# Nanobody variants against an Actinomycetes DUF2188 protein

A phenylalanine on a helix, with acidic residues on either side, marked the site studied on this DUF2188 domain-containing protein from Actinomycetes. The site also extended along the protein's C-terminal tail.

Target sequence: MADNAWYWTFEDASGTPVEVSADFAGSTFVDQAEAEAWVGEVFADLAAEGVDSVTLFEGDRKVYGPMSLHA

Starting nanobody (VHH) sequence: EVQLVESGGGLVQPGGSLTLSCAASGSISRILAMAWYRQAPGKKRELVAGISDRGRTYYADSVKGRFTISRDNAKNSVYLQMNSLRAEDTAVYYCAVYATSPILKMHWGQGTLVTVSS

Modelled complex:
Amino acid sequence: MADNAWYWTFEDASGTPVEVSADFAGSTFVDQAEAEAWVGEVFADLAAEGVDSVTLFEGDRKVYGPMSLHA
Amino acid sequence: EVQLVESGGGLVQPGGSLTLSCAASGSISRILAMAWYRQAPGKKRELVAGISDRGRTYYADSVKGRFTISRDNAKNSVYLQMNSLRAEDTAVYYCAVYATSPILKMHWGQGTLVTVSS
């Protein structure tokens, strides 16, 4: 059985979803550790695109978040 | 818990240089990224430079070419070399660490003041 994908959603300072560039949109990961490593690699680029917080999901399950990139 | 100790701030003339240092200690499962932010009086805190676990760097346009971020993984430390300093670089500089312990969050230092003035 295929595992659920791990992914982030991205929010602005108002909590509104942010449209990020194609390089970051739609990225999925095989597990939590890989998702967390990815956000560490790109958090500054996300912030530069207007992302204020990120929220981690596994399929339909919210794992944690929003986690602020500025606080 | 995670503790961050910053050092290296001070008063410097325009065109001068400073090196900021930050050491992370405590109950750290995994450091994913380290960064320097700054906040001038009456301004929003801004990201200045970041470095990932694998060494990928980011610089704000306002500091590109003048500031260099680096890290020492064995010491859980991040450094900011600031050259060609300008009056507009005056701010409190904060070390920030993205780390799990056990969930991912950003941990902050107390800040170190950099004043660029004649």

Every statement about binding came from a prediction, and structures and outcomes alike were computed rather than measured. Residues are numbered sequentially along each chain, not by an antibody scheme, and belong to the nanobody unless identified as the target's. Each candidate was compared with the parent sequence, the best design up to that point.

## CDR3 and the hydrophobic face

Candidate 1 combined Y58→F, Y98→L and L104→W. Y58 in CDR2 had rested on target A44 and A48. In CDR3, Y98 had touched target F43, M67 and L69, and L104 had touched target Y64 and M67. The candidate was predicted to bind better and became the parent sequence. W104 additionally reached target W8 and hydrogen-bonded to target E36, F58 added target D45, and L98 kept target F43 and M67. Wider coverage by the indole may have helped, although no substitution was tested alone.

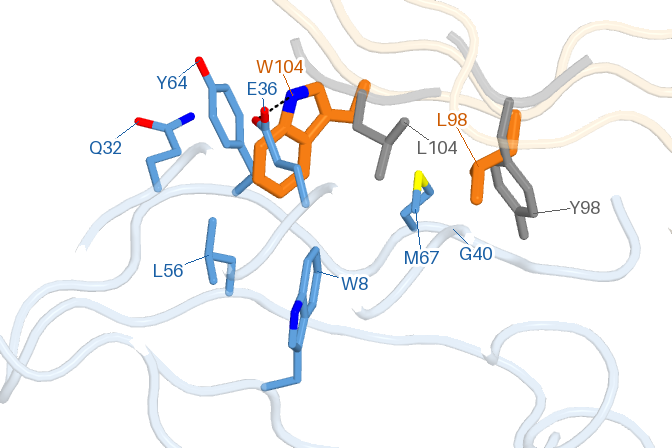
L104→W and Y98→L near target W8, E36, Y64 and M67, with old side chains gray, new ones orange and target residues blue. Each close-up shows one of several predicted models, with close polar atoms joined by dashes; the text goes by what most predictions agree on, which may be fewer bonds.

Candidate 2 carried L32→N, S52→R and W104→H. L32 had lain against target E36, S52 had hydrogen-bonded to target E41, and W104 had spanned target W8, E36, Y64 and M67. Computed binding went down sharply, and the nanobody could not be placed reliably. Lost nonpolar surface or crowding by arginine were possible causes, with no contacts available to check either.

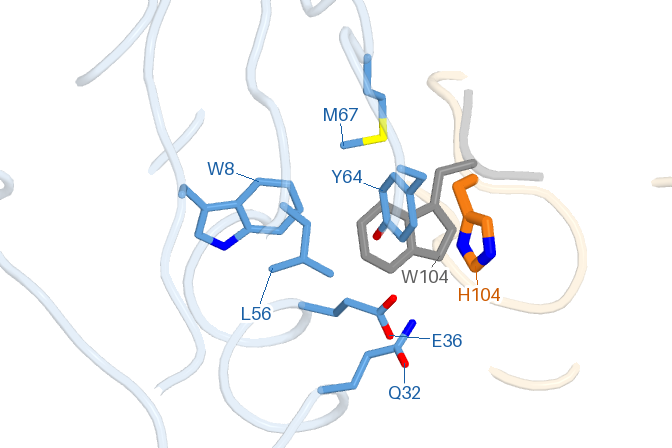
W104→H beside target W8, E36, Y64 and M67.

## CDR1 and the helix

Candidate 3 introduced R30→F, A33→S and R54→Y. R30 had formed a salt bridge with target E36, A33 had sat against target G40 and F43, and R54 had leaned on target E41. It came out behind in the prediction. S33 hydrogen-bonded to the backbone of target G40, but F30 found no lasting partner and Y54 only grazed target E41. Removing two arginines beside an acidic helix probably cost more than the new bond returned.

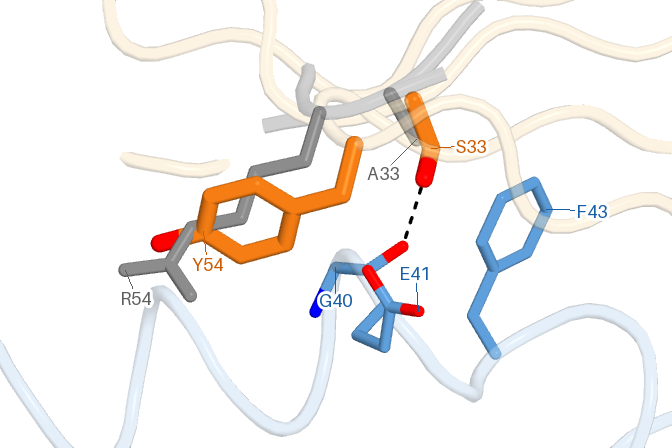
A33→S and R54→Y with target G40, E41 and F43.

Candidate 4 paired L32→Y, at a contact with target E36, with S101→T, at a position lacking any stable contact. Computed binding went up, and both substitutions were carried forward. Y32 covered target E36 and A37, while T101 remained off the interface. Elsewhere, L47 regained target F43, L98 exchanged that residue for target V39, and W104 reached target V54. The broader ring against the helix was a plausible cause, though T101 could have adjusted CDR3.

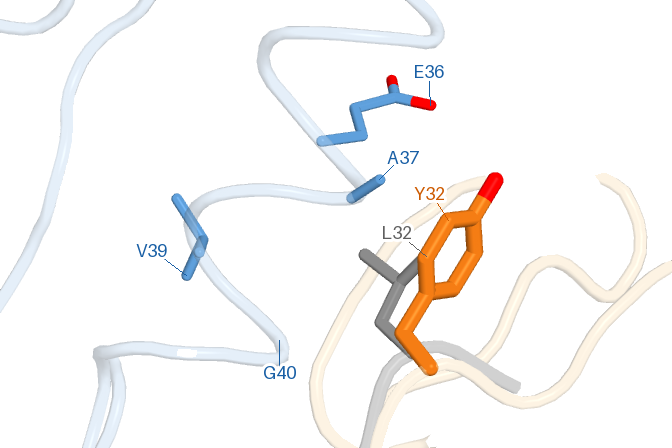
L32→Y beside target E36, A37, V39 and G40.

Candidate 5 contained R30→K and K105→N. R30 had by now only brushed target A37, while K105 had rested on target M67. This candidate was predicted to bind worse. K30 held no stable contact, N105 still met target M67, and M106 lost target L69. The looser hold on the tail, or one less positive charge near an acidic target, may have been responsible.

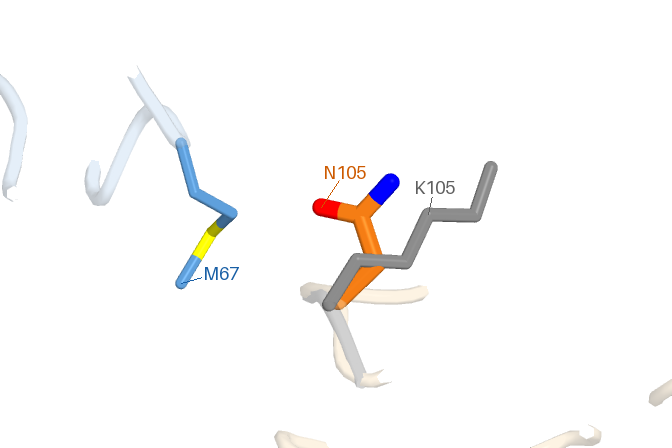
K105→N next to target M67.

Candidate 6 made the substitutions R30→L, Y32→N and K105→M. R30 had skimmed target A37, Y32 had covered target E36 and A37, and K105 had met target M67. Computed binding went down. L30 made no lasting contact and N32 touched the helix only lightly, although M105 preserved the contact with target M67. The loss of both the ring and two positive charges offered a likely explanation.

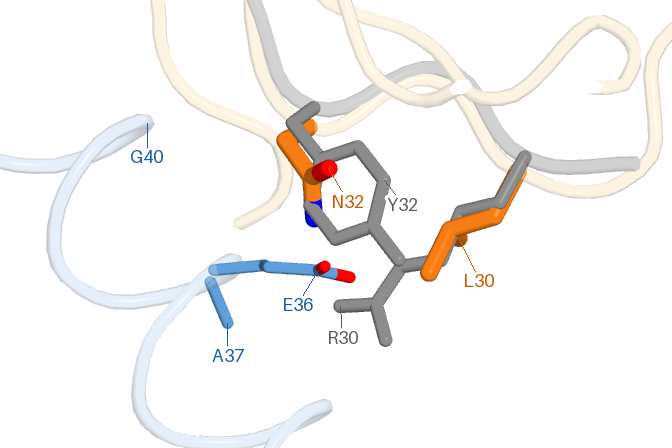
Y32→N and R30→L with target E36, A37 and G40.

## CDR2 and the acidic side of the helix

Candidate 7 combined D53→S, R56→S and K105→E. D53 had grazed target E41, and K105 had lain on target M67. R56 had hydrogen-bonded to the backbone of target E41 and formed a salt bridge with target D45. The prediction put this candidate behind the parent sequence. S56 and E105 retained only faint contacts, S53 remained marginal, and L47 lost target F43. A more negative nanobody probably suited the acidic surface less well.

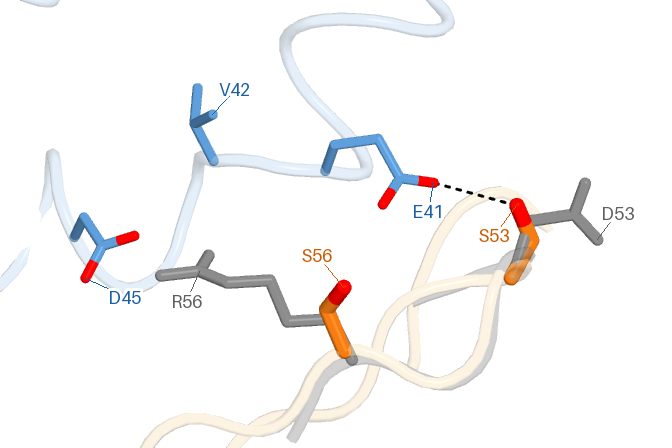
R56→S and D53→S near target E41, V42 and D45.

Candidate 8 carried R56→N and F58→Y, replacing the arginine that engaged target E41 and D45 and the ring that lay on target A44 and A48. Computed binding was essentially unchanged, and the parent sequence was kept. N56 hydrogen-bonded to target E41, and Y58 stayed on target A44. The salt bridge therefore appeared dispensable in this combination.

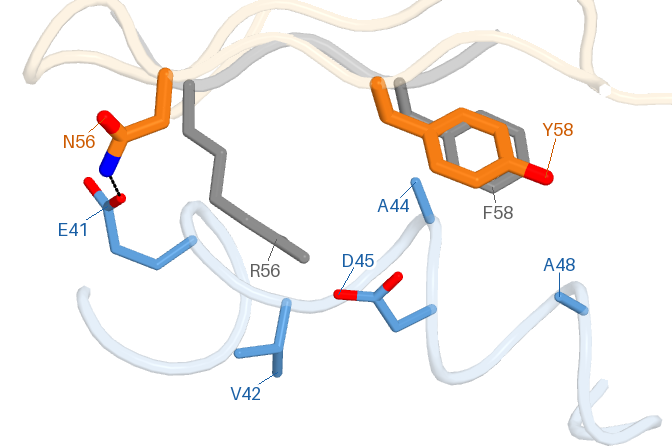
F58→Y and R56→N with target E41, A44, D45 and A48.

## The aromatic patch and the tail

Candidate 9 introduced Y32→K, D53→S and W104→L. Y32 had covered target E36 and A37, D53 had brushed target E41, and W104 had contacted target W8, E36, V39, V54, Y64 and M67. It came out ahead in the prediction and became the parent sequence. L104, the starting residue at that position, fitted among target W8, V39, Y64 and M67 and made a backbone hydrogen bond to that tyrosine. L98 regained target F43 and M67, whereas K32 and S53 touched the helix only lightly. The smaller leucine may have let CDR3 settle, while the other substitutions made the charge near the acidic helix more favorable.

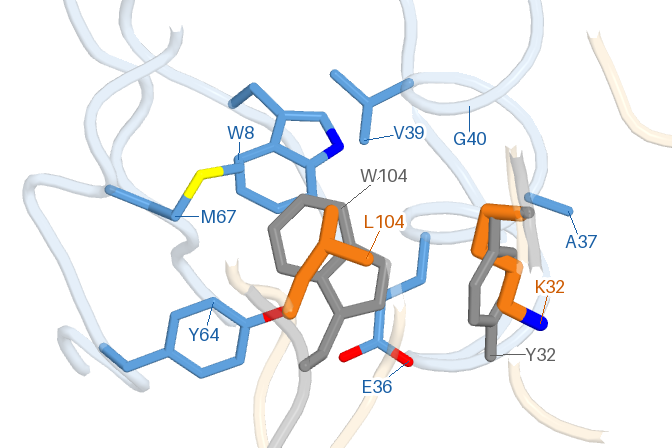
W104→L and Y32→K among target W8, E36, V39, Y64 and M67.

Candidate 10 paired R56→H with I103→D. R56 had engaged target E41 and D45, and I103 had leaned on target Y64. The candidate came out level in the prediction and was not adopted. H56 merely skimmed target E41, while D103 still lay against target Y64. Position 103 seemed permissive, but the contacts did not explain why losing the arginine's bonds carried no net cost.

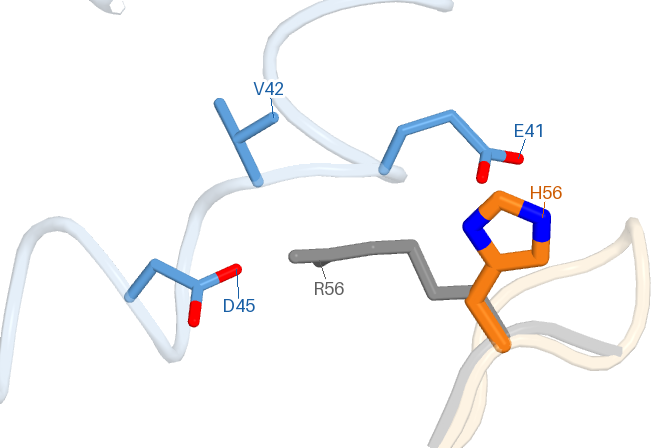
R56→H beside target E41, V42 and D45.

Candidate 11 contained F58→Y and L104→F. F58 had touched target A44, D45 and A48, and L104 had occupied the patch formed by target W8, V39, Y64 and M67. It was predicted to bind worse. F104 added target E36 but lacked the backbone hydrogen bond. I103 lost target Y64, both L98 and M106 lost target F43, and Y58 lost target D45. Since Y58 had been tolerated in candidate 8, displacement of CDR3 by the rigid ring at 104 seemed the likelier cause.

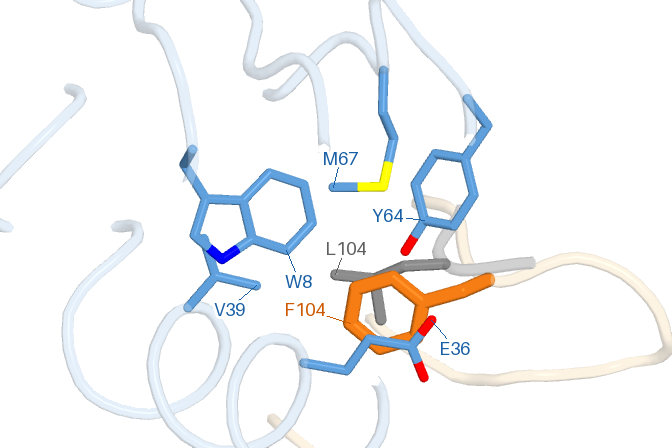
L104→F with target W8, E36, V39, Y64 and M67.

Candidate 12 combined S53→N, I103→T and M106→D. S53 had grazed target E41, I103 had touched target Y64, and M106 had bridged target F43 and L69. Computed binding went down steeply, and no dependable model of the complex emerged. Because position 103 had accepted aspartate, the main suspect was the carboxylate introduced at 106, between two hydrophobic target side chains.

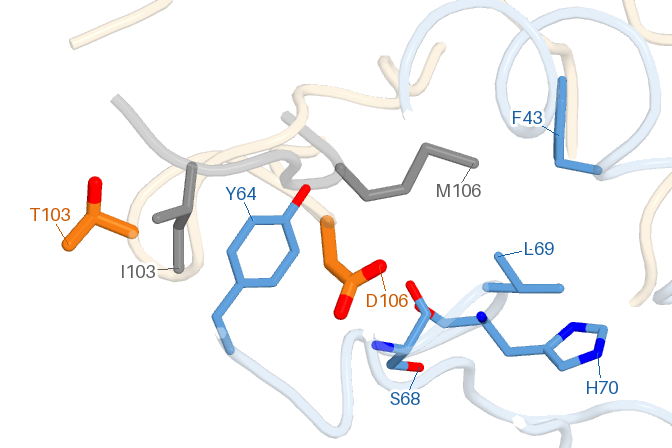
M106→D and I103→T near target F43, Y64 and L69.

## Along the helix face

Candidate 13 carried A33→F, T100→N and K105→I. A33 had sat against target G40 and F43, T100 had touched target E36, and K105 had brushed target M67. It came out behind in the prediction. F33 lay on target F43 and A44, and N100 hydrogen-bonded to target E36, while I105 stayed marginal. However, A35 lost target F43, F58 lost target D45, and L104 lost target W8. A bulky ring in the space of a methyl group may have shifted the nanobody on the helix.

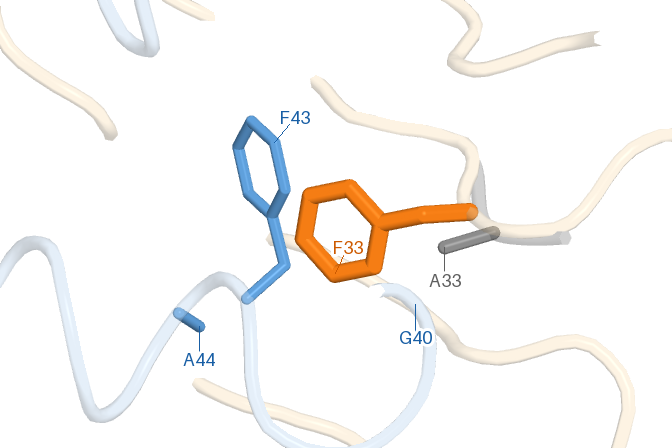
A33→F beside target G40, F43 and A44.

Candidate 14 introduced K32→Y and R56→S. K32 had skimmed target E36, A37 and G40, and R56 had bonded to target E41 and D45. Computed binding went down. Y32 hydrogen-bonded to target E36, and S56 and R54 both bonded to target E41. However, positions 56 and 58 no longer reached target D45, and L104 lost its backbone hydrogen bond. Those losses may together have outweighed the gains, as may the removal of two positive charges.

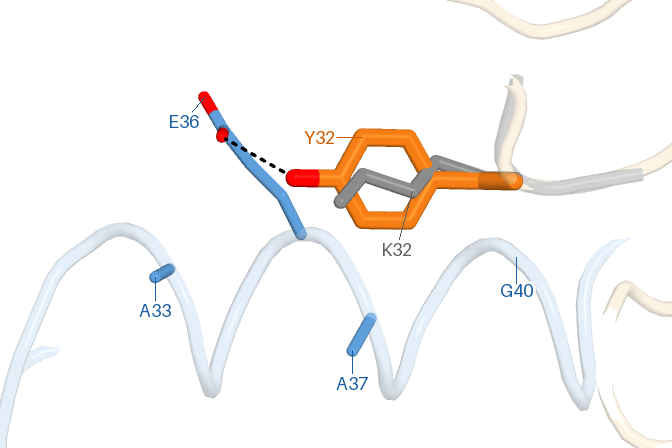
K32→Y with target E36, A37 and G40.

Candidate 15 made the substitutions F58→L, L98→D and M106→F. F58 had covered target A44, D45 and A48, L98 had contacted target V39, F43 and M67, and M106 had met target F43 and L69. It was predicted to bind far worse, and its placement was too uncertain to assign contacts. Burying an unpaired charge at 98 would be costly, though the other substitutions could have contributed.

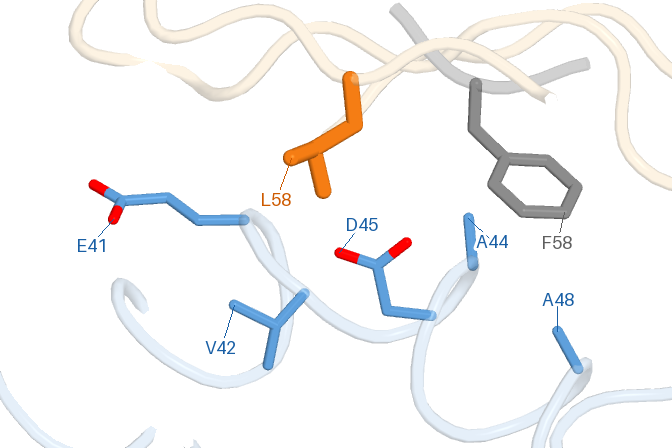
F58→L near target A44, D45 and A48.

Candidate 16 combined R56→Y, F58→Y and L98→V. R56 had engaged target E41 and D45, F58 had covered target A44, D45 and A48, and L98 had joined target V39, F43 and M67. The prediction placed it far behind. Y56 hydrogen-bonded to target D45, Y58 kept target A44 and A48, and V98 reached only target F43. Valine was probably too short to fill the hydrophobic center, although its effect could not be separated from that of the tyrosines.

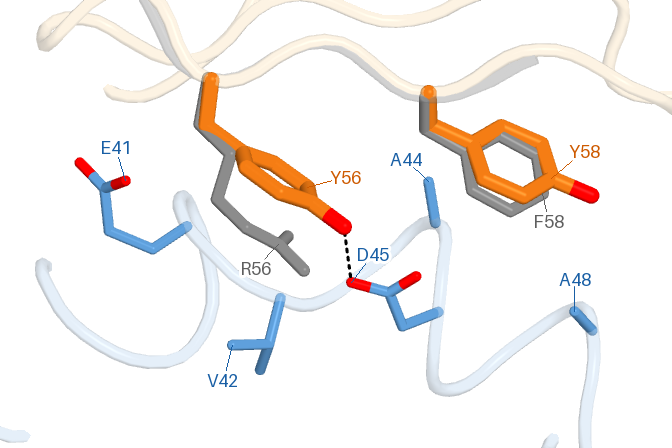
F58→Y and R56→Y with target E41, A44, D45 and A48.

Candidate 17 paired T100→K with I103→Y, at residues that had touched target E36 and Y64, respectively. Computed binding held about steady, and the parent sequence was retained. K100 formed a salt bridge with target E36 and Y103 stayed on target Y64, but L104 lost its backbone hydrogen bond. The changes may have cancelled, and salt bridges exposed to water often add little.

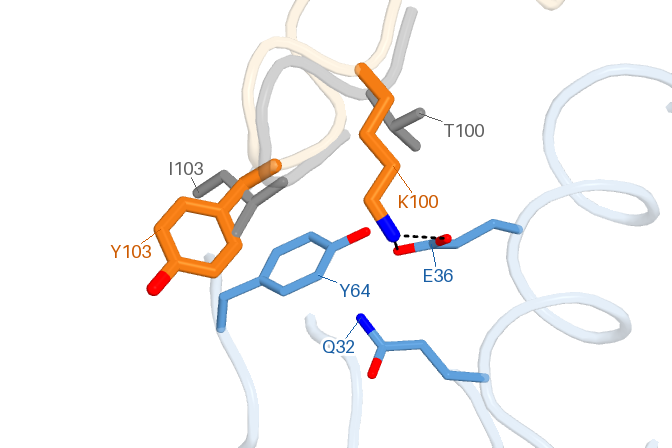
T100→K and I103→Y beside target Q32, E36 and Y64.

## The complete interface

Candidate 9 ranked best overall. It differed from the start by L32→K, D53→S, Y58→F, Y98→L and S101→T, and it was predicted to bind far better, with moderate confidence in the modelled interface.

Final sequence: EVQLVESGGGLVQPGGSLTLSCAASGSISRIKAMAWYRQAPGKKRELVAGISSRGRTFYADSVKGRFTISRDNAKNSVYLQMNSLRAEDTAVYYCAVLATTPILKMHWGQGTLVTVSS

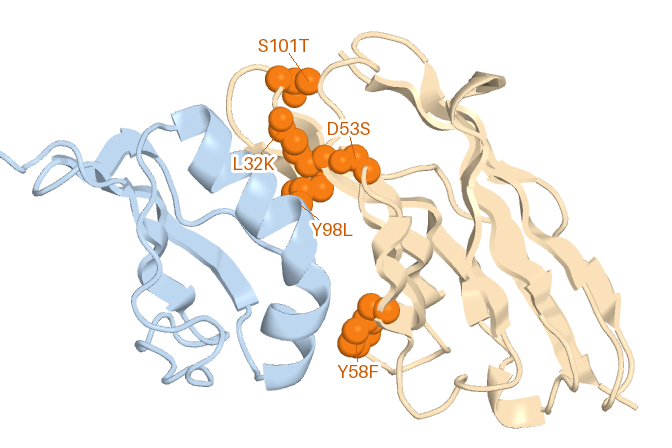
The final complex, with the target pale blue, the nanobody pale orange and side chains that differ from the start as orange spheres.

The predictions favored a closely fitted nonpolar surface around target F43, built from small alanines at 33 and 35, leucines at 47 and 98, and methionine at 106. Leucine at 104 suited the patch around target W8 and Y64, where tryptophan also fitted, and phenylalanine at 58 covered target A44 and A48. Framework residues Y37 and W108 hydrogen-bonded to the backbone of the target's tail but were never varied.

Along the acidic helix, the predictions favored polar or positive side chains, including K32, S52, S53, R54 and R56. Asparagine or histidine was tolerated at 56, and positions 100 and 103 accepted quite different residues. Because all substitutions came in groups, the features to avoid remained inferences: aspartate at 98 or 106, a shorter side chain at 98, phenylalanine at 33 or 104, and stripping positive charge from the rim of the interface.